# Tuning a nanobody against a bacterial YCII-related protein

The target was a bacterial YCII-related domain-containing protein.

Target sequence: MRIICLLLLGTFLATPGFAQGNSVAGQEEPLPLPTEWETYYVMLIRPGPVVEWQNEALQELMNDHIQYQLRLQADGRAIAAGGVAPDSTAAAPLVGFTLLRASSLEEAKLWAEADPAVAAGRFSAEVRTWYVPAGRLSRRD

Starting nanobody, numbered sequentially rather than by an antibody scheme: QVQLVESGGGLVQAGGSLRLSCAASGSDSSINIIGWYRQAPGKQRELVAAIIRRDRLYYADSVKGRFTLSRDNAKNTVYLQMNSLKPEDTAVYYCNVEGRGRYWGQGTQVTVSS

Modelled complex:
Amino acid sequence: MRIICLLLLGTFLATPGFAQGNSVAGQEEPLPLPTEWETYYVMLIRPGPVVEWQNEALQELMNDHIQYQLRLQADGRAIAAGGVAPDSTAAAPLVGFTLLRASSLEEAKLWAEADPAVAAGRFSAEVRTWYVPAGRLSRRD
Amino acid sequence: QVQLVESGGGLVQAGGSLRLSCAASGSDSSINIIGWYRQAPGKQRELVAAIIRRDRLYYADSVKGRFTLSRDNAKNTVYLQMNSLKPEDTAVYYCNVEGRGRYWGQGTQVTVSS
Repeated sequence: MRIICLLLLGTFLATPGFAQGNSVAGQEEPLPLPTEWETYYVMLIRPGPVVEWQNEALQELMNDHIQYQLRLQADGRAIAAGGVAPDSTAAAPLVGFTLLRASSLEEAKLWAEADPAVAAGRFSAEVRTWYVPAGRLSRRD
Repeated sequence: QVQLVESGGGLVQAGGSLRLSCAASGSDSSINIIGWYRQAPGKQRELVAAIIRRDRLYYADSVKGRFTLSRDNAKNTVYLQMNSLKPEDTAVYYCNVEGRGRYWGQGTQVTVSS
């Protein structure tokens, strides 16, 4: 049986903006420490426990998974989602990454568990809290 | 397509109870979330309670022990029993179902007076 490796090549565009108009000369000055933090959640996707699939069933499941990930982005629950090239030396390689904007870790875990591929056992998902200085990520509004 | 109709909201004094109902019609091939969100004026919509994968229950910390989620498969209906209501439970409550699509009801107002 062939294991289909999901590789979603996403471009993450991070354009850091530096404030102008405060008298910060551009010469090796320390940057100010963050005073405010935002909380995000990282959905880490790995191969799951179910490894045998009929070809058409797997293709339909992968389409449903992709649609779910796209909907998370379209409705603002996810900032970005994409495939990760697997590390061939790892026993359970990371194969996907989704950056979630949830109100709590529990809500983020619920969204991860509701992914059709996670629900069916094709993937497993781990959700971790990620703290980021405020204003560093693009918002979908 | 799935259509959702909420009912059972209203005005109640603090300490009282309400039972919200969500009747579902239509179909979706891959329903994985059935639950309730709420939105108070000026606040973001928040998840209150959900059934995931038919049998896992989630409750927000603010409602644990007071709210109970259940369903009647014969009537295709999900219930939220809300006991020991507090003024901070005042919100519009929305039924939510997610499968291949994401579906919302029109909402039902719950107002808890002190």

All structures and effects on binding here were computed, so they are a prediction model's plausible guesses rather than measurements.

Trial 1. Glu98Leu, in the binder's CDR3 loop, came out far behind the starting design in the prediction and was dropped. The glutamate had rested against target Tyr68 and formed salt bridges with target Arg71 and Arg77. With leucine, the binder could not be placed reliably, probably because an oily side chain offered those positive charges no partner.

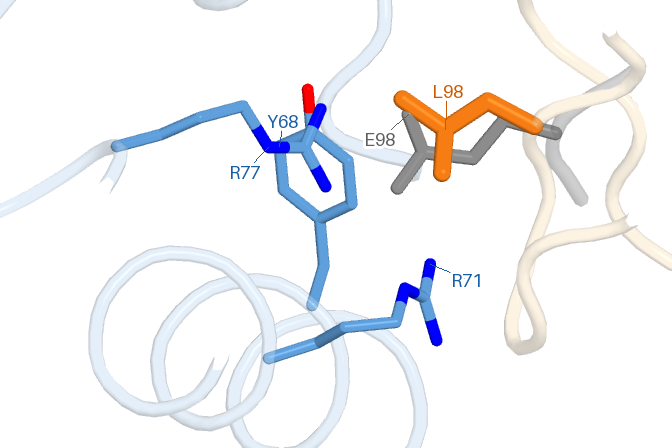
Glu98Leu laid onto the earlier design's pose, with the old side chain gray, the new one orange, and target Tyr68, Arg71 and Arg77 blue. Here and below, any dashes link polar atoms that lie close in one sampled model; a bond that most other predictions lack is treated as absent in the text.

Trial 2. Ile33Val, in CDR1, was predicted to be helpful and gave the new running best. Valine kept isoleucine's contacts with target Leu110 and Ala114. Meanwhile, binder Asn32, Ala50 and Ile52 gained contacts with target Ala119, Leu110 and Glu113, respectively. Trimming one carbon may have let the neighboring residues settle closer to the target's helical surface.

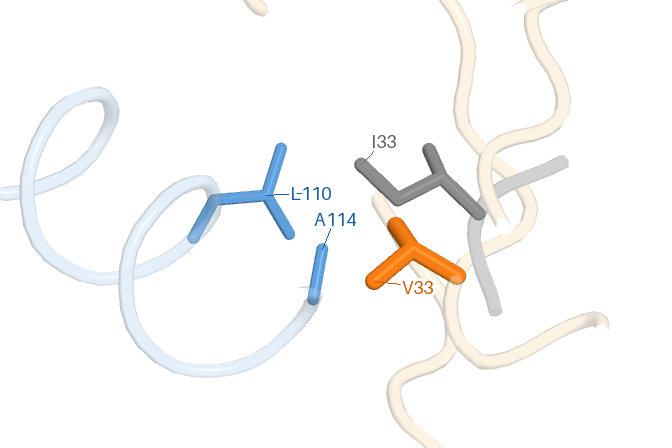
Ile33Val beside target Leu110 and Ala114.

Trial 3. Gly101Val, in CDR3, scored below the running best. Both glycine and valine only grazed target Arg71, and elsewhere binder Tyr58 actually gained a hydrogen bond and packing with target Glu113. The contacts did not explain the decline.

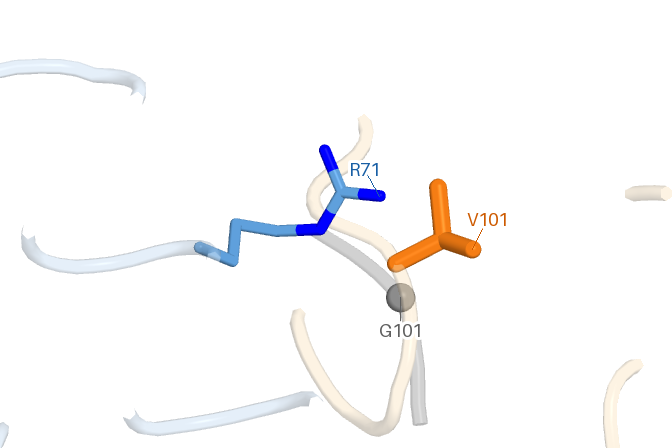
Gly101Val near target Arg71.

Trial 4. Predicted binding was weaker with Gly99Asn, also in CDR3. Glycine had brushed target Tyr68, whereas asparagine found no consistent partner. Binder Asn32, Ala50 and Glu98 lost their respective contacts with target Ala119, Leu110 and Ala114, suggesting that a side chain here disturbed how the whole binder sat.

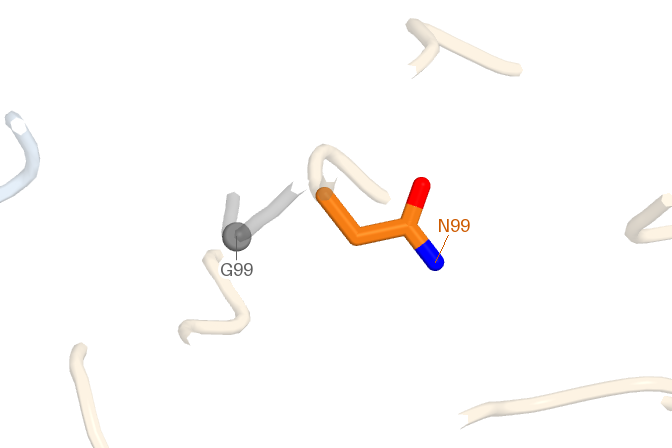
Gly99Asn, with no target residue near enough to be drawn.

Trial 5. Gly101Ala was expected to make a weaker binder. Alanine, like glycine, stayed at the fringe of target Arg71. Binder Arg100 gained packing against target Asp64, while binder Arg53 lost it against target Ala119. That trade offered no clear explanation, but even a methyl group seemed unwelcome here.

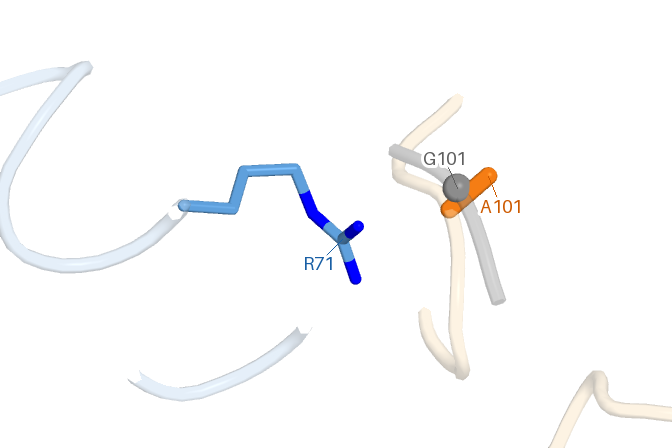
Gly101Ala alongside target Arg71.

Trial 6. Gly101Leu came out behind in the prediction. Glycine's faint contact with target Arg71 gave way to no lasting contact at all. Although binder Arg100 gained packing against target Asp64, binder Tyr37 lost its hydrogen bond to target Glu107, and binder Ala50 and Glu98 came away from target Leu110 and Ala114.

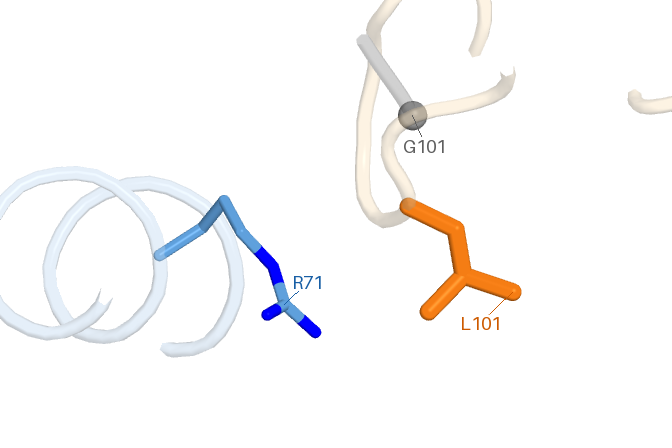
Gly101Leu shown with target Arg71.

Trial 7. Gly101Ile was predicted to be harmful. Isoleucine only skimmed target Arg71, as glycine had. Binder Tyr58 picked up target Leu110, but binder Glu98 lost target Ala114. Since every nonpolar replacement, small or large, had fallen behind, the loop may have needed a backbone shape that glycine adopts most easily.

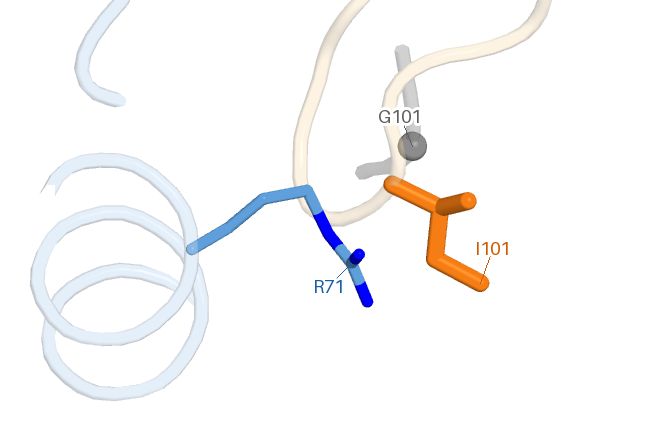
Gly101Ile next to target Arg71.

Trial 8. Gly99Lys scored far below the running best. Where glycine had lightly met target Tyr68, lysine left no dependable bound structure to inspect. Taken with the asparagine result, this suggested little tolerance for a side chain, and a positive charge near the target's arginines may have made matters worse.

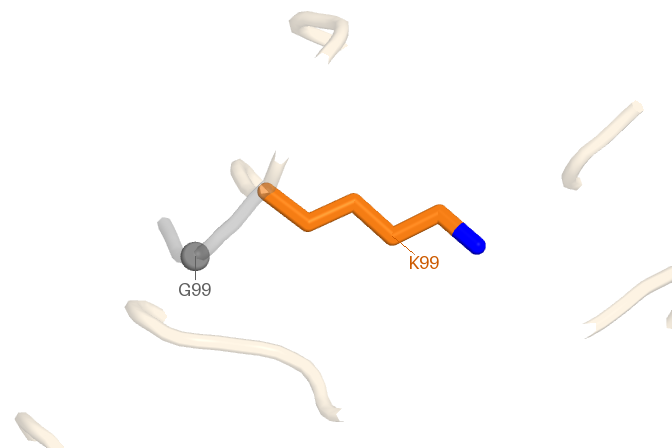
Gly99Lys, with no target residue within drawing distance.

Trial 9. Predicted binding was much weaker with Arg102Ile, in CDR3. Arginine had formed a salt bridge with target Asp75 and lain against target Arg77 despite their like charges. The variant's position on the target was too uncertain to yield contacts. A branched, hydrophobic side chain was plausibly a poor match for this charged patch.

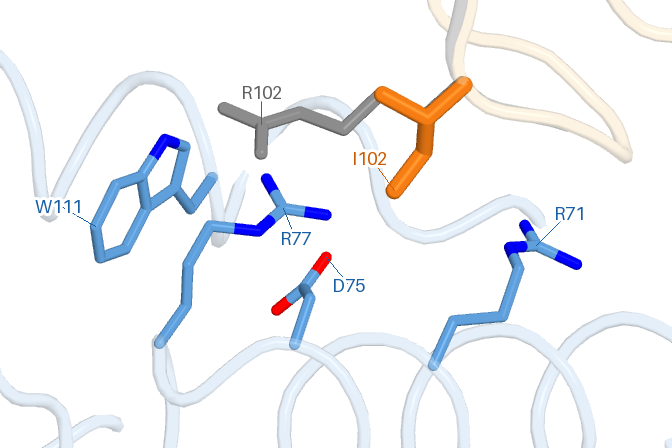
Arg102Ile among target Arg71, Asp75, Arg77 and Trp111.

Trial 10. Ile52Thr, in CDR2, came out far ahead in the prediction and joined Ile33Val in the running best. Isoleucine had touched target Leu110 and Glu113. Threonine kept only the glutamate contact, while binder Tyr58 gained packing against target Lys109 and Leu110. The smaller, polar side chain may have suited its charged neighbor better and let the nearby tyrosine settle onto the helix.

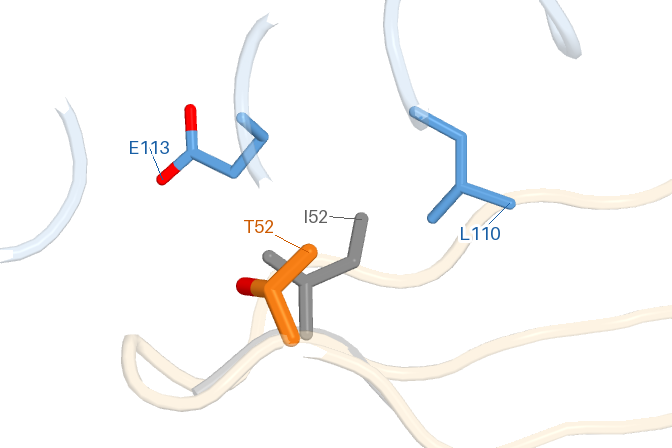
Ile52Thr beside target Leu110 and Glu113.

Trial 11. Arg100Lys, in CDR3, was predicted to be harmless but brought no gain, so arginine stayed. Lysine preserved the salt bridge to target Asp64 and the backbone hydrogen bond to target Arg71. It added packing against that aspartate and a salt bridge to target Glu60, yet either positive side chain appeared to serve this acidic patch about equally well.

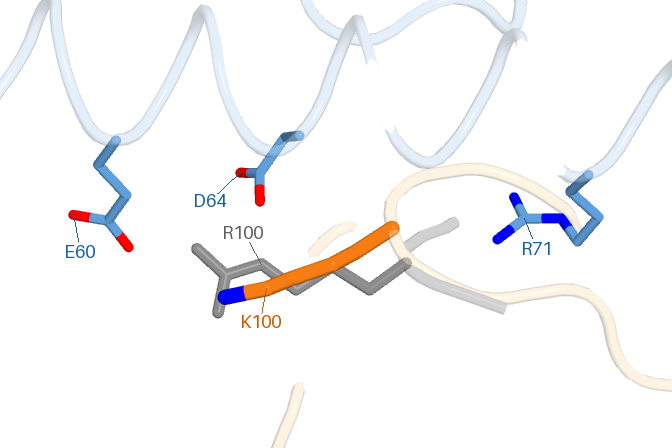
Arg100Lys with target Glu60, Asp64 and Arg71.

Trial 12. Tyr58Trp, in CDR2, was expected to give a weaker binder. Tryptophan retained tyrosine's contacts with target Glu106 and Leu110 but not Lys109. Binder Val33 lost target Leu110, and binder Tyr37 lost hydrogen bonds to target Glu107 and Trp111. The larger ring may have wedged the surfaces apart, outweighing gains such as a salt bridge from binder Arg56 to target Glu106.

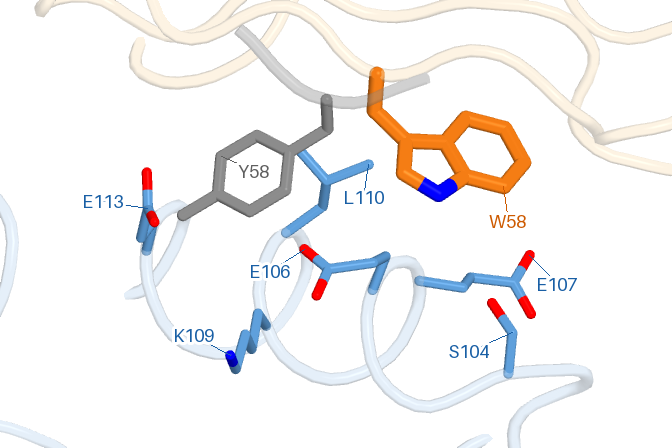
Tyr58Trp with target Ser104, Glu106, Glu107, Lys109, Leu110 and Glu113.

Trial 13. Arg54Gly, in CDR2, scored about level with the running best and was not kept. Arginine's salt bridge to target Glu113 disappeared, and glycine made no regular contact in its place. That bridge apparently contributed little, as often happens where water competes for the charges.

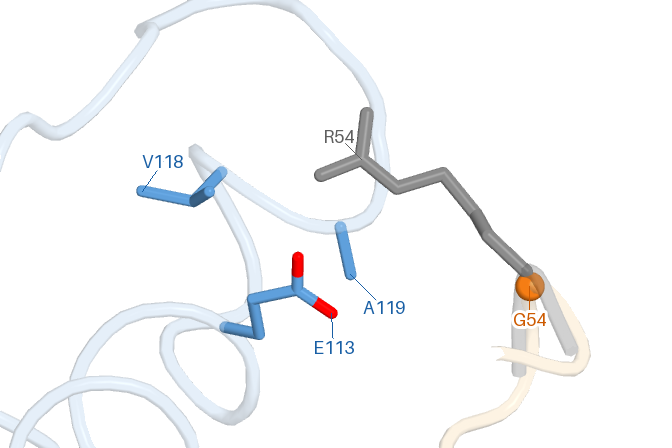
Arg54Gly near target Glu113, Val118 and Ala119.

Trial 14. Arg54Lys left predicted binding essentially unchanged, and arginine again stayed. In place of the bridge to target Glu113, lysine leaned on target Ala119 and hydrogen-bonded to its backbone. Target Glu113 lost its contact with binder Thr52 but gained a hydrogen bond from binder Tyr58. Position 54 seemed to accept quite different arrangements.

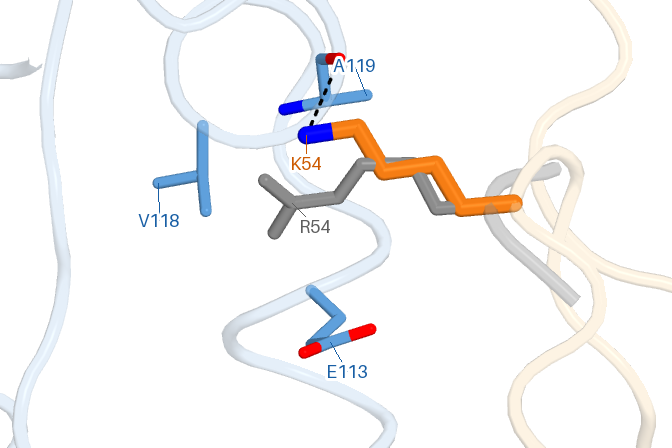
Arg54Lys alongside target Glu113, Val118 and Ala119.

Trial 15. Arg102Asn came out roughly even in the prediction and was not carried forward. Asparagine gave up the salt bridge to target Asp75 and made only glancing contact with target Arg71, Asp75 and Arg77. The bridge therefore looked dispensable, and isoleucine's large penalty more likely reflected its shape or lack of polarity.

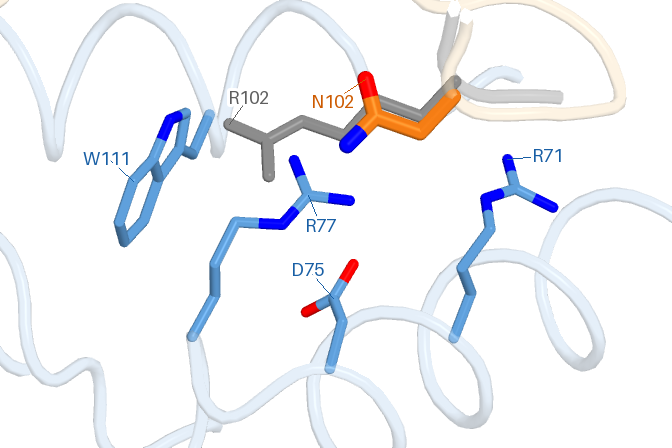
Arg102Asn among target Arg71, Asp75, Arg77 and Trp111.

Trial 16. Glu98Trp was predicted to be very harmful. Without the glutamate that had met target Tyr68 and paired with target Arg71 and Arg77, no trustworthy complex emerged. An aromatic ring did not fill the role any more than leucine had, which pointed to a need for negative charge, or at least polarity, at this spot.

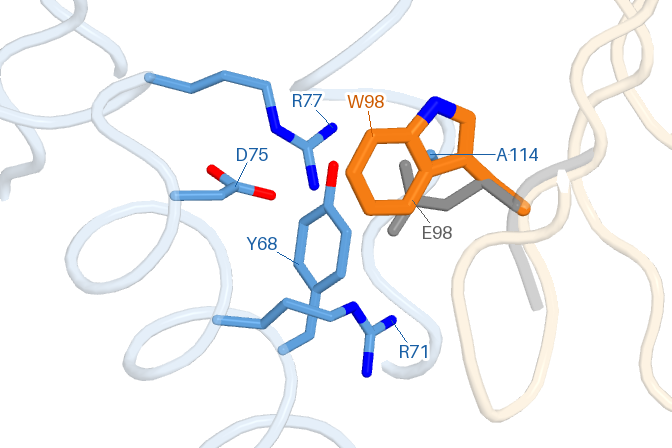
Glu98Trp laid onto the earlier design's pose, with target Tyr68, Arg71, Asp75, Arg77 and Ala114.

Trial 17. Predicted binding was stronger with Tyr58Ala, which entered the running best. Alanine lost tyrosine's contact with target Lys109 but still reached target Glu106 and Leu110. Binder Arg56 gained a salt bridge to target Glu106 and packing against target Glu113. The same bridge had appeared with tryptophan, so it could hardly explain the gain alone; less bulk against the helix was a reading that fitted both swaps.

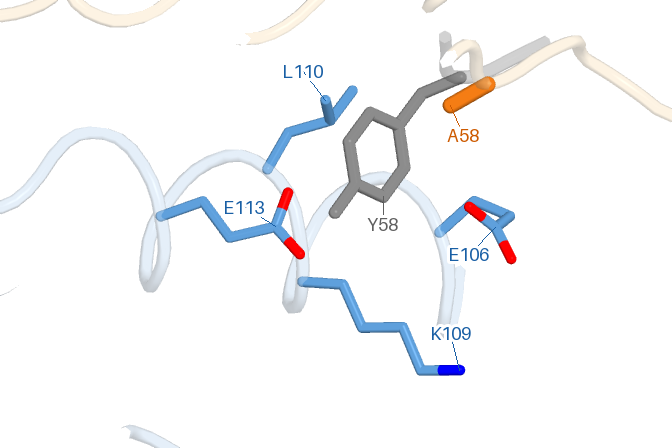
Tyr58Ala beside target Glu106, Lys109, Leu110 and Glu113.

Trial 18. Arg56Tyr, in CDR2, scored below the running best. Arginine had formed salt bridges with target Glu106 and Glu113. Tyrosine instead hydrogen-bonded to the former and lay against target Lys109, Leu110 and Glu113. Binder Arg54 shifted to bridge target Glu113, while binder Asn32 and Glu98 lost contact with target Ala119 and Ala114. The ring's added packing apparently could not replace a positive charge between the glutamates.

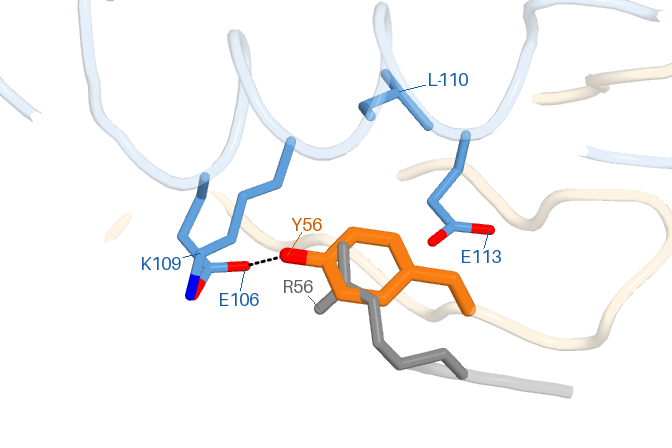
Arg56Tyr with target Glu106, Lys109, Leu110 and Glu113.

The best design overall was Ile33Val/Ile52Thr/Tyr58Ala, which had a confidently modelled interface and was expected to be a much stronger binder than the start.

Final sequence: QVQLVESGGGLVQAGGSLRLSCAASGSDSSINVIGWYRQAPGKQRELVAAITRRDRLAYADSVKGRFTLSRDNAKNTVYLQMNSLKPEDTAVYYCNVEGRGRYWGQGTQVTVSS

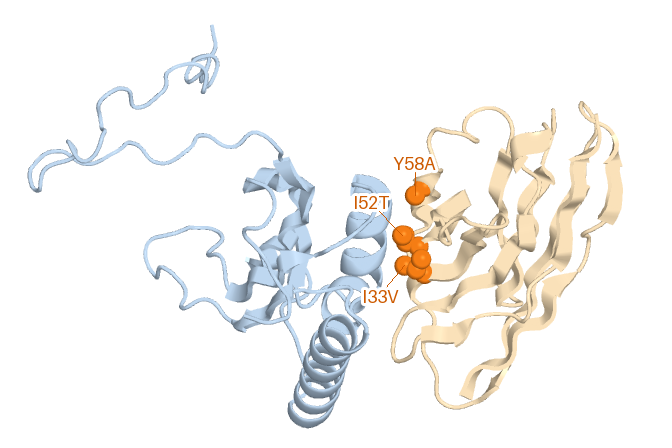
The final complex, with the target pale blue, the binder pale orange and the side chains of Ile33Val/Ile52Thr/Tyr58Ala as orange spheres.

Against the target helix carrying Glu106, Leu110 and Glu113, the predictions favored smaller binder side chains: valine at 33, polar threonine at 52 and alanine at 58. Binder Val33, Leu47, Ala50 and Ala58 formed a nonpolar patch around target Leu110, while positive Arg56 paired with the flanking glutamates. Binder Asn32 and Tyr37 added hydrogen bonds to the target's Ala114 backbone and to its Glu107, though neither position was varied.

In the binder's CDR3, the predictions favored glutamate at 98, facing the target's arginines, and glycine at 99 and 101. Either arginine or lysine suited position 100 opposite target Asp64, and position 102 accepted arginine or neutral, polar asparagine. In CDR2, position 54 tolerated both lysine and glycine.

The changes to avoid, on these predictions, were hydrophobic residues at binder positions 98 and 102, side chains in place of those two glycines, tryptophan at 58 and tyrosine at 56. Visible contacts alone were an unreliable guide: some salt bridges could go at little predicted cost, while glycines with hardly any contact outperformed every replacement tried.